Changing a nanobody against Parvularcula TonB

The target was the protein TonB from Parvularcula: MISTKKSARASIPAALAAVFLGSVGSSFAMAQEPALVKAVPPEYPRAAERRDLEGEVIVSIVVGDDGSVSSATVVSATPPGIFDTAATRAVQRWKFEPGKPATLTKKIQFKLTG

The binder began as this nanobody: QVQLQESGGGLVQPGGSLRLSCAASGFTSSIFLMGWFRQAPGKEREFVAASKTSDGRTNYADSVKGRFTISTDNAKNTVYLQMNSLNSGDTAVYYCAALPESRSGGVLGDDGFYWGQGTQVTVSS

The two are predicted to dock like this:
Amino acid sequence: MISTKKSARASIPAALAAVFLGSVGSSFAMAQEPALVKAVPPEYPRAAERRDLEGEVIVSIVVGDDGSVSSATVVSATPPGIFDTAATRAVQRWKFEPGKPATLTKKIQFKLTG
Amino acid sequence: QVQLQESGGGLVQPGGSLRLSCAASGFTSSIFLMGWFRQAPGKEREFVAASKTSDGRTNYADSVKGRFTISTDNAKNTVYLQMNSLNSGDTAVYYCAALPESRSGGVLGDDGFYWGQGTQVTVSS
């Protein structure tokens, strides 16, 4: 049996990375949102990986004043019930820029081949 | 321009019920999600319920499951929240939220959702 070439990684959307365009007069959409300082990728559920299932989870994230995640709640999951816990467990270990408490919404994609 | 108009908030006794509604207008693309968040005094806004417009699937915060029901009239871009068995922990400003298809590929915090002005729900005896 040949080991699979598929990478079982849940991706963090590139939009979670802070984009800084230093220049005169230009604007940056991220001034109000705390920057993500530490991203923990979700673990791909083994049963989903084995069945080649992919999906996405939209998570509502409450960021406290110290930059920690105080709450992570599933807003939408496709398919439901498969990736939900993996997404919230990962998000709960994220760290954001302190001093900017907020409620954020993030999409977490689960793709097998990137 | 995008507008979300909530209605239906008010004062209610514990154990009572309220029905919130929110009509969305001015969207240039179809709406991917509609839902409700709430903010109690001294707390950050928290998720309550959402409905995906394409298939009607719903998600609820654990604190409201079994008591609250979200429903939609997609032809009118309107979402409803039936709130039953209310208790003092449900006192908050309730905000309607809508995520258009044009933003569904990169859902980021409040920039991904459009928000209503909020409607106050107060549960007290």
């Amino acid at each position: 049996m040949i080991s699979t070439k598929k990478s079982a990684r849940a991706s963090i959307p590139a939009a979670l990375a802070a984009v800084f365009l230093g220049s005169v007069g230009s604007s940056f959409a991220m001034a109000q949102e705390p920057a993500l300082v530490k991203a923990v990728p979700p673990e791909y559920p083994r049963a989903a990986e084995r069945r080649d299932l992919e999906g996405e989870v939209i998570v509502s994230i409450v960021v406290g004043d110290d930059g920690s995640v105080s709450s992570a709640t599933v807003v939408s999951a496709t398919p439901p019930g498969i990736f939900d816990t993996a997404a919230t467990r990962a998000v709960q270990r994220w760290k954001f820029e302190p001093g900017k408490p907020a409620t954020l919404t993030k999409k977490i994609q689960f793709k097998l081949t990137g | 321009q995008v507008q979300l108009q909530e209605s239906g908030g008010g004062l209610v006794q514990p154990g009572g019920s309220l029905r919130l509604s929110c009509a969305a207008s001015g969207f240039t693309s179809s709406i991917f999600l509609m839902g409700w968040f709430r903010q109690a005094p001294g707390k950050e806004r928290e998720f309550v319920a959402a409905s995906k417009t394409s298939d009607g699937r719903t998600n609820y915060a654990d604190s409201v499951k079994g008591r609250f029901t979200i429903s939609t009239d997609n032809a009118k871009n309107t979402v409803y929240l039936q709130m039953n068995s209310l208790n003092s922990g449900d006192t908050a400003v309730y905000y309607c939220a809508a995520l258009p298809e044009s933003r569904s590929g990169g859902v980021l915090g409040d920039d991904g959702f459009y928000w209503g002005q909020g409607t106050q729900v107060t549960v007290s005896s």

All structures and all gains or losses in binding described here were computed, and none was measured.

The first mutant made three changes in the binder's CDR3 loop: Leu108→Asn, Asp110→Trp and Phe113→Asn. Phe113 had rested against the target's Thr105, while Leu108 had grazed target Thr105 and Lys106, and Asp110 target Thr103. Predicted affinity fell. The mutant could not be placed reliably on the target, so its contacts were unknown, but removing the aromatic ring from Thr105 may have cost useful packing.

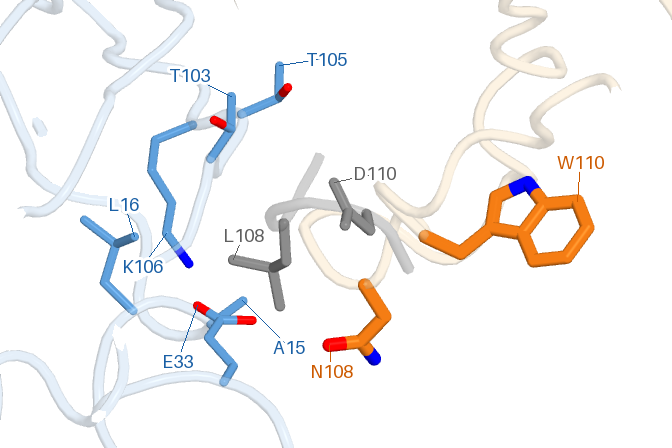
Asp110→Trp and Leu108→Asn are overlaid on the parent's pose near target Thr103, Thr105 and Lys106, with old side chains gray, new ones orange and target residues blue. Each close-up shows one of several predicted models, with close polar atoms joined by dashes; a bond that most other predictions lack is treated as absent in the text.

The second mutant paired Asn59→Asp in CDR2 with Leu108→Ile at the lightly touching CDR3 position. Asn59 had packed against target Val74 and Val75 and hydrogen-bonded to the Val75 backbone. This mutant was predicted to bind worse, and no dependable pose emerged. Aspartate has asparagine's shape but cannot donate a hydrogen bond, and its charge may have been unwelcome beside the valines.

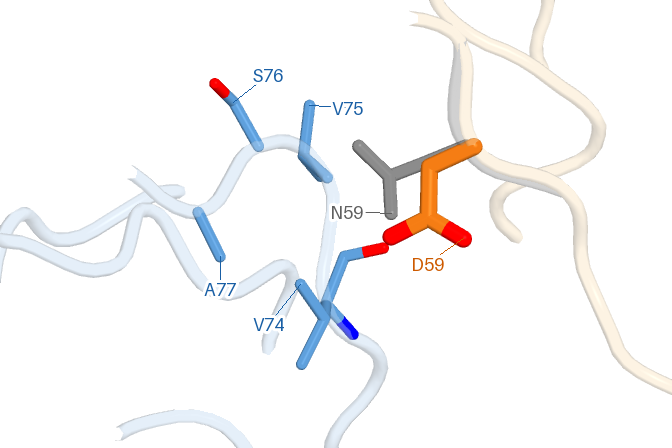
Asn59→Asp is overlaid on the parent's pose beside target Val74 and Val75.

Next came Leu108→Ile, Gly109→Ala and Asp111→Glu. Gly109 had formed a backbone-to-backbone hydrogen bond with target Thr105, which Leu108 only brushed, and Asp111 had no steady partner. The set was predicted to be harmful. Its placement was uncertain, though glycine can adopt backbone shapes that alanine resists, and the bond may have needed one.

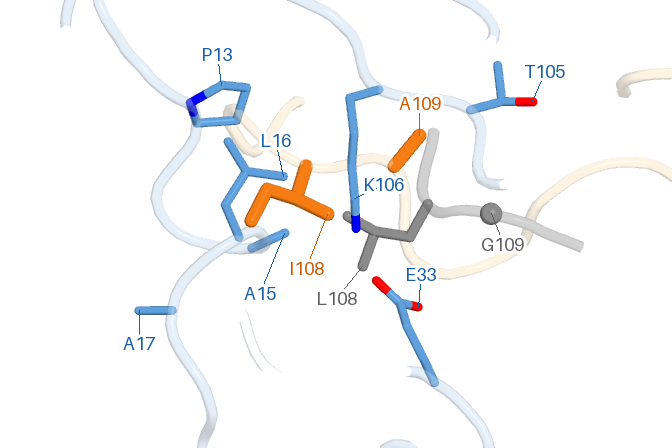
Leu108→Ile and Gly109→Ala are laid onto the parent's pose near target Thr105 and Lys106.

The fourth mutant combined Leu33→Val in CDR1, Arg57→Ser in CDR2 and Asp110→Asn. On the target, Leu33 had leaned on Ser76, Arg57 had lain against Pro80, and Asp110 had just reached Thr103. Predicted affinity rose sharply, and this mutant became the parent sequence, the one on which further changes were made.

Val33 lightly touched target Val75 and Ser76, Ser57 kept the Pro80 contact, and Asn110 skimmed target Thr103 and Leu104. Elsewhere, binder Phe32 gained packing against target Ile58, and binder Ala50 against target Val75. Smaller side chains at 33 and 57 may have let these neighbors settle closer, but no single change could be credited.

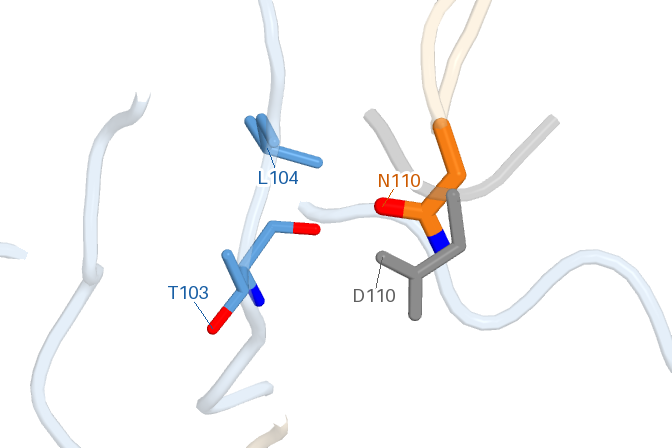
Asp110→Asn is shown with target Thr103 and Leu104.

The new parent sequence then received Lys52→Leu, Asn59→Asp and Asp111→Gly. Lys52, in CDR2, had hydrogen-bonded to target Thr78 and the backbone of Ala77. Asn59 had held target Val74 and Val75, and Asp111 had grazed target Thr105. By the model, the mutant was far less likely to bind, and it had no trustworthy pose. Leucine lacks lysine's amino group, so lost hydrogen bonding was a plausible cause, perhaps compounded at position 59.

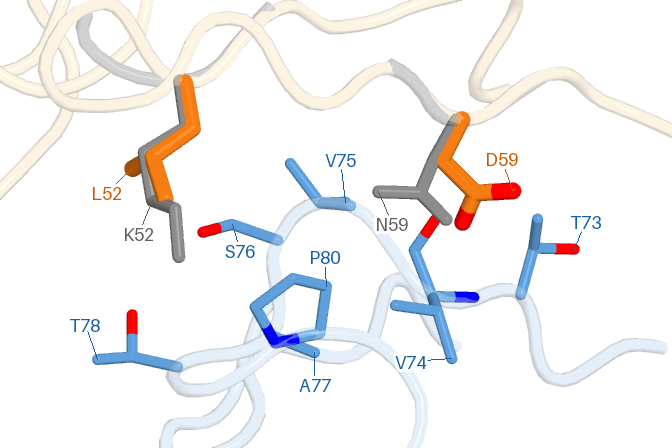
Asn59→Asp and Lys52→Leu are overlaid on the parent's pose near target Val75, Ala77 and Thr78.

The sixth mutant joined Lys52→Ile to the reversal Asn110→Asp. Lys52 had bonded to target Ala77 and Thr78, while Asn110 had made glancing contact with target Thr103 and Leu104. The pair was predicted to diminish binding greatly. With no reliable complex to inspect, either the missing amino group or the restored negative charge could have been responsible.

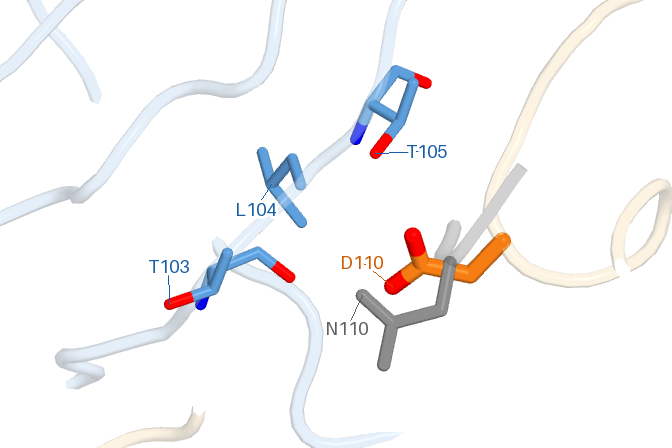
Asn110→Asp is laid onto the parent's pose beside target Thr103, Leu104 and Thr105.

Asp55→Phe, Asn59→Leu and Gly109→Arg followed. Asp55 had brushed target Pro80 and Gly109 target Thr105, while Asn59 had bonded to the target's Val75 backbone. Predicted affinity fell steeply, and the binder's position became uncertain. Leucine might suit neighboring valines, but its side chain cannot hydrogen-bond, and arginine may have crowded the space around glycine.

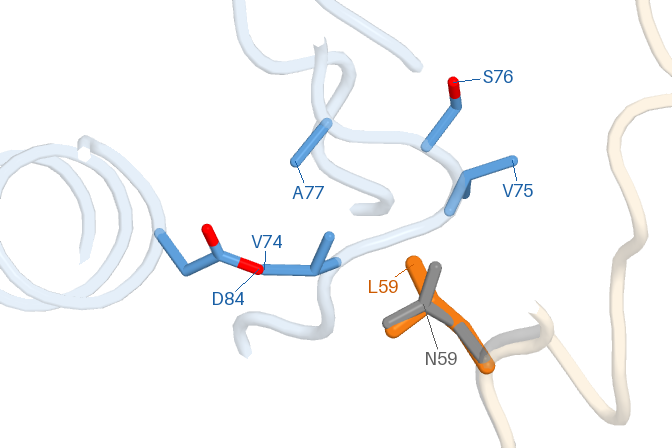
Asn59→Leu is overlaid on the parent's pose near target Val74, Val75 and Ser76.

The eighth mutant carried Lys52→Arg, Asn59→Thr and Phe113→Ile. On the target, Lys52 had engaged Ala77 and Thr78, Asn59 had met Val74 and Val75, and Phe113 had covered Thr105. The mutant was predicted to bind much worse and gave no convincing pose. Each change preserved a broad chemical class, which suggested that length and shape mattered too at one or more of these sites.

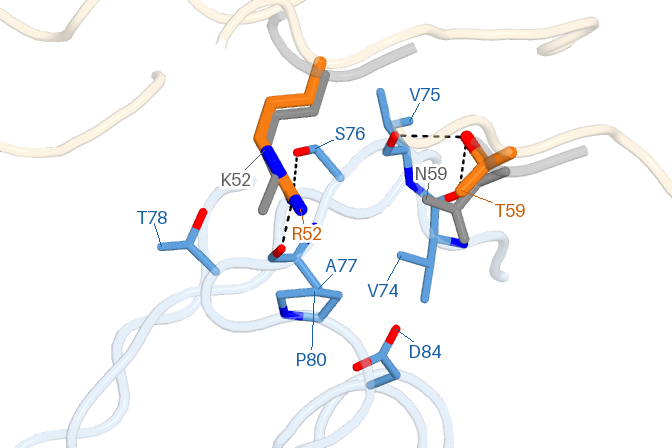
Lys52→Arg and Asn59→Thr are shown with target Val74, Val75, Ala77 and Thr78.

Phe32→Ile and Ala50→Gln altered the binder residues that had packed against target Ile58 and Val75, respectively. Together they were predicted to be very harmful. The new contacts could not be established. Isoleucine may have lacked the reach of a ring, or glutamine may have been too large for a space that suited a methyl group.

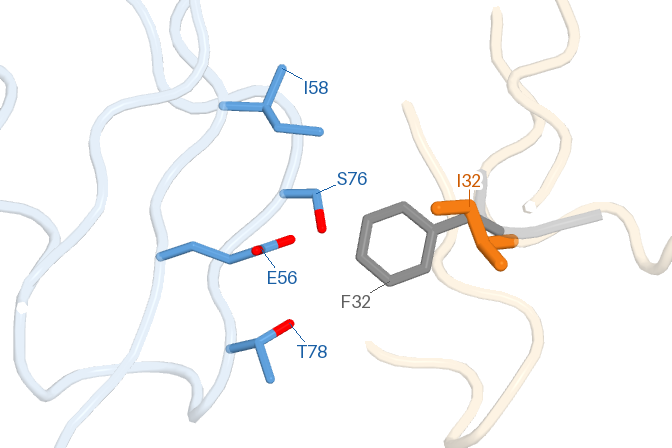
Phe32→Ile is laid onto the parent's pose among target Glu56, Ile58, Ser76 and Thr78.

The tenth mutant combined Ala50→Thr, Asn59→Ser and Leu108→Asn. Ala50 and Asn59 had both sat against target Val75, and Leu108 had skimmed target Thr105 and Lys106. Modelled binding was far weaker, with no settled pose. Enlarging one neighbor of Val75 while shortening another may have spoiled the fit around it.

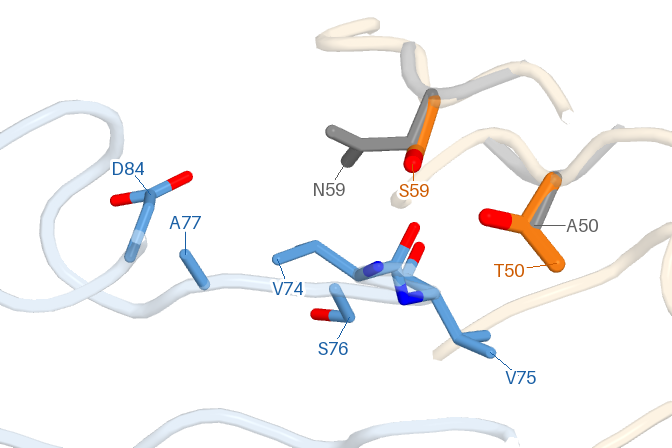
Asn59→Ser and Ala50→Thr are overlaid on the parent's pose beside target Val74 and Val75.

Phe32→His, Lys52→Ile and Val107→Leu came next. Phe32 had packed against target Ile58, Lys52 had bonded to target Ala77 and Thr78, and Val107 had grazed target Leu21. Predicted affinity dropped a long way. His32 only brushed target Glu56 and Ser76, and Leu107 target Phe20 and Leu21. Ile52 rested on target Ser76 without lysine's hydrogen bonds. Binder Ser57 also left target Pro80, and binder Ser104 lost its backbone bond to target Lys107, so losing the lysine may have loosened the wider interface.

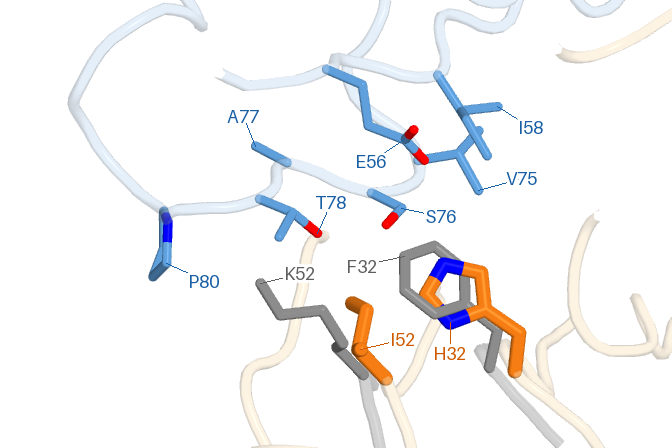
Lys52→Ile and Phe32→His are shown with target Glu56, Ile58, Ser76, Ala77 and Thr78.

The twelfth mutant introduced Gly106→Gln and Leu108→Lys. Gly106 had no lasting target contact, and Leu108 had lightly touched target Thr105 and Lys106. The pair was predicted to boost binding, and both changes entered the parent sequence. Gln106 found no steady partner, while Lys108 kept the light contacts and also just reached target Glu33. Attraction between these opposite charges may have helped, though so faint a contact did not fully explain the gain.

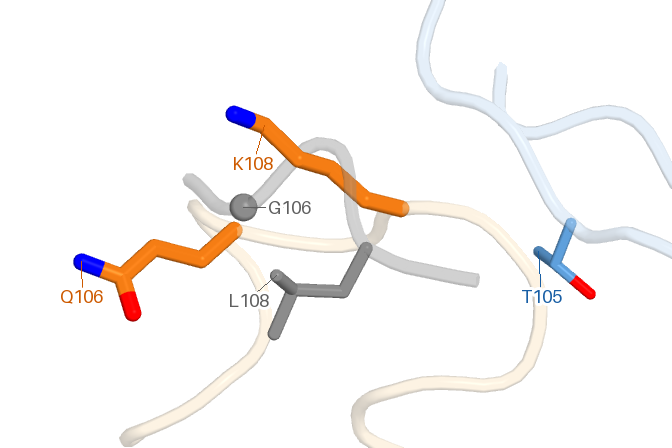
Leu108→Lys and Gly106→Gln are shown with target Thr105.

Ser57→Ala and Lys108→Arg were then tried together. Ser57 had lain against target Pro80, and Lys108 had been just within reach of target Glu33, Thr105 and Lys106. This mutant was predicted to bind far worse. Neither new residue held a steady target contact. Serine's hydroxyl may have helped seat CDR2, and arginine's broader head may have fitted poorly despite carrying the same charge as lysine.

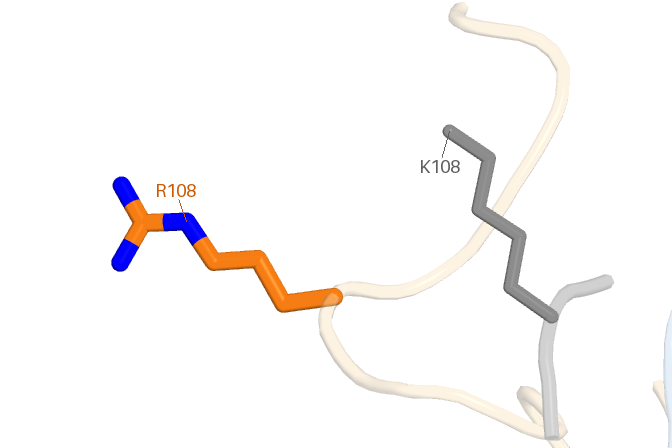
Lys108→Arg is shown with the parent laid onto the mutant's pose and no target residue near enough to draw.

The fourteenth mutant carried Asn59→Thr, Gly109→Pro and Asn110→Asp. In the current parent sequence these residues had all hydrogen-bonded to the target's backbone, at Val75, Thr105 and Thr103 respectively. The changes were predicted to be strongly harmful. The binder shifted, and although Thr59 preserved asparagine's contacts, Pro109 and Asp110 lost their hold. This pointed to CDR3: proline has no backbone NH to donate, and aspartate's side chain cannot donate to a backbone carbonyl.

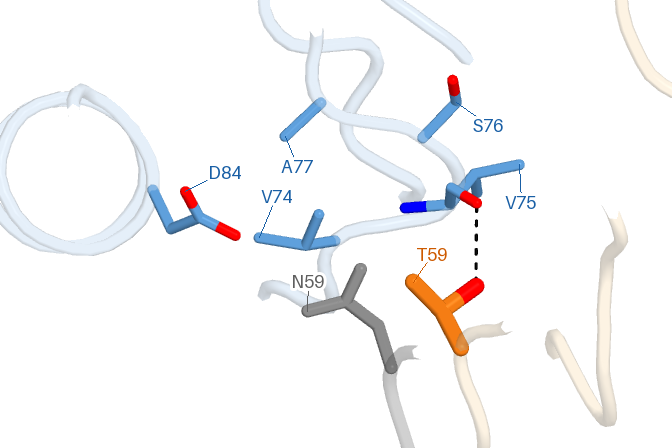
Asn59→Thr is shown beside target Val74, Val75 and Ser76.

Another mutant combined Ser57→Gln, Gly109→Ala and Asn110→Gln. Ser57 had packed against target Pro80, while Gly109 and Asn110 had bonded to the target strand at Thr105 and Thr103. By the model, it was less likely to bind. Gln57 made a new hydrogen bond to the target's Ala77 backbone, but Ala109 and Gln110 had no steady contacts. Even an extra carbon at each CDR3 position may have disturbed the strand pairing by more than the new bond repaid.

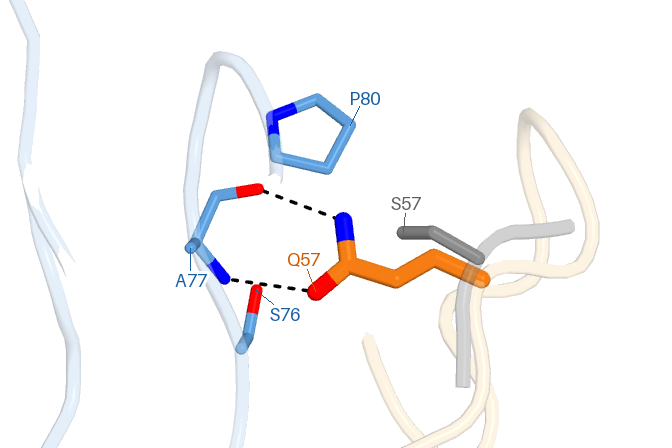
Ser57→Gln is shown with target Ser76, Ala77 and Pro80.

The sixteenth mutant made the changes Phe32→Tyr, Lys52→Ile and Val107→Leu. In this parent sequence, Phe32 had only grazed target Ile58, Ser76 and Thr78. Lys52 had bonded to target Ala77 and Thr78, and Val107 had packed against target Ile58 and Thr105. Predicted affinity fell heavily.

Tyr32 hydrogen-bonded to target Glu56 and Thr78, Leu107 lay against target Ile58 and Lys107, and binder Asn110 gained a bond to target Thr105. However, Ile52 again merely rested on target Ser76, and binder Ser57 again lost target Pro80. New hydrogen bonds elsewhere apparently could not replace the lysine's.

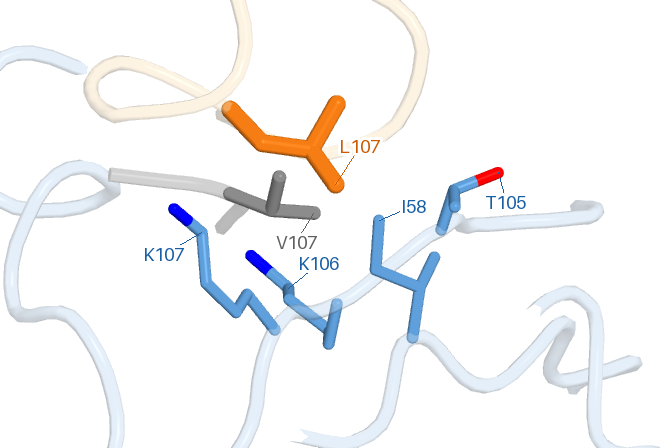
Val107→Leu is shown with target Ile58, Thr105, Lys106 and Lys107.

Phe32→His, Ser104→Val and Val107→Leu followed. Phe32 had loosely met target Ile58, Ser76 and Thr78, Ser104 had bonded through its backbone to target Lys107, and Val107 had rested on target Ile58 and Thr105. The mutant was predicted to bind better and became the parent sequence.

His32 hydrogen-bonded to target Ser76, Val104 kept the backbone bond, and Leu107 spanned target Ile58, Thr105 and Lys107. Binder Val33 also packed against target Val75 and Ser76. A compact polar ring and a longer hydrophobic side chain may have tightened the fit, though neither was tested alone. Both had appeared in the eleventh mutant, on an earlier parent, which cast further suspicion on the Lys52→Ile that accompanied them there.

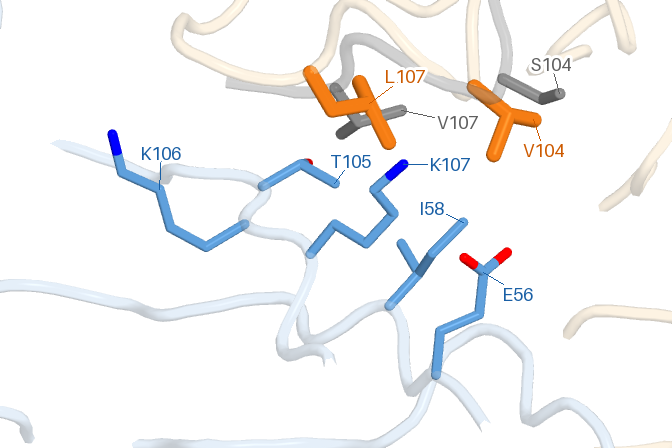
Val107→Leu and Ser104→Val are shown with target Glu56, Ile58, Thr105 and Lys107.

The eighteenth mutant paired Ala50→Phe with Asn59→Phe. Ala50 had brushed target Val75, while Asn59 had bonded to that residue's backbone and packed against it and Val74. The changes were predicted to diminish binding severely, and no reliable pose was found. The large rings probably overfilled this space, despite its hydrophobic character.

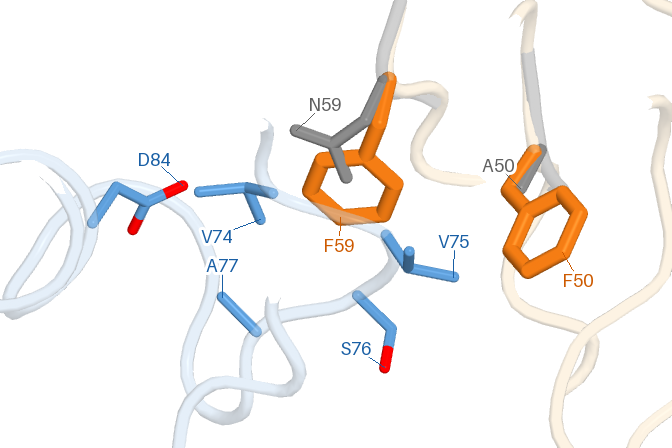
Asn59→Phe and Ala50→Phe are overlaid on the parent's pose near target Val74, Val75 and Ser76.

The best design overall was the seventeenth mutant, predicted with a confidently modelled interface to bind far better than the starting nanobody. It carried Phe32→His, Leu33→Val, Arg57→Ser, Ser104→Val, Gly106→Gln, Val107→Leu, Leu108→Lys and Asp110→Asn.

Its sequence was: QVQLQESGGGLVQPGGSLRLSCAASGFTSSIHVMGWFRQAPGKEREFVAASKTSDGSTNYADSVKGRFTISTDNAKNTVYLQMNSLNSGDTAVYYCAALPESRVGQLKGNDGFYWGQGTQVTVSS

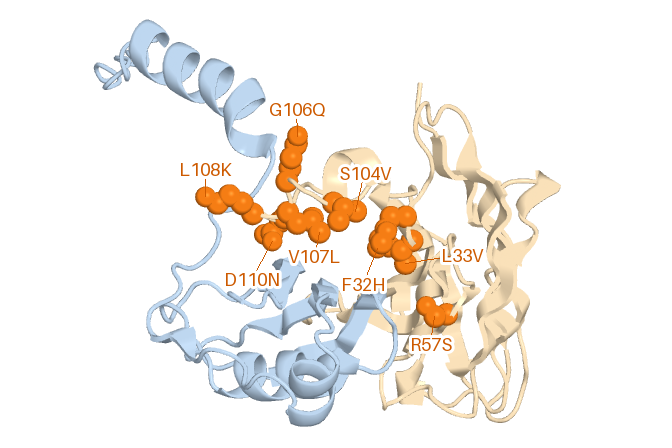
The whole final complex is shown with the target pale blue, the binder pale orange and side chains that differ from the start as orange spheres.

The predictions favored a binder that held two stretches of TonB. Along target Thr73 to Pro80, they favored the binder's Lys52 and Asn59 as hydrogen-bonding side chains, with compact neighbors: His32 and Val33 at target Ser76, Ala50 by target Val75, and Ser57 on target Pro80. Along target Thr103 to Lys107, they favored hydrophobic packing from binder Leu107 and Phe113, a backbone bond from position 104, glycine at 109, a short neutral amide at 110, and lysine over arginine at 108. The binder's unchanged framework also contributed, with Glu44 against target Pro101 and Ala102, the Arg45 backbone bonded to target Thr103, and Phe47 on target Ser60, Thr73 and Val75.

Because changes always came in groups, each preference remained an inference. The predictions most consistently disfavored mutants that replaced the binder's Lys52, Asn59 or Gly109, enlarged its Ala50, removed the ring at 113 or returned a negative charge to 110.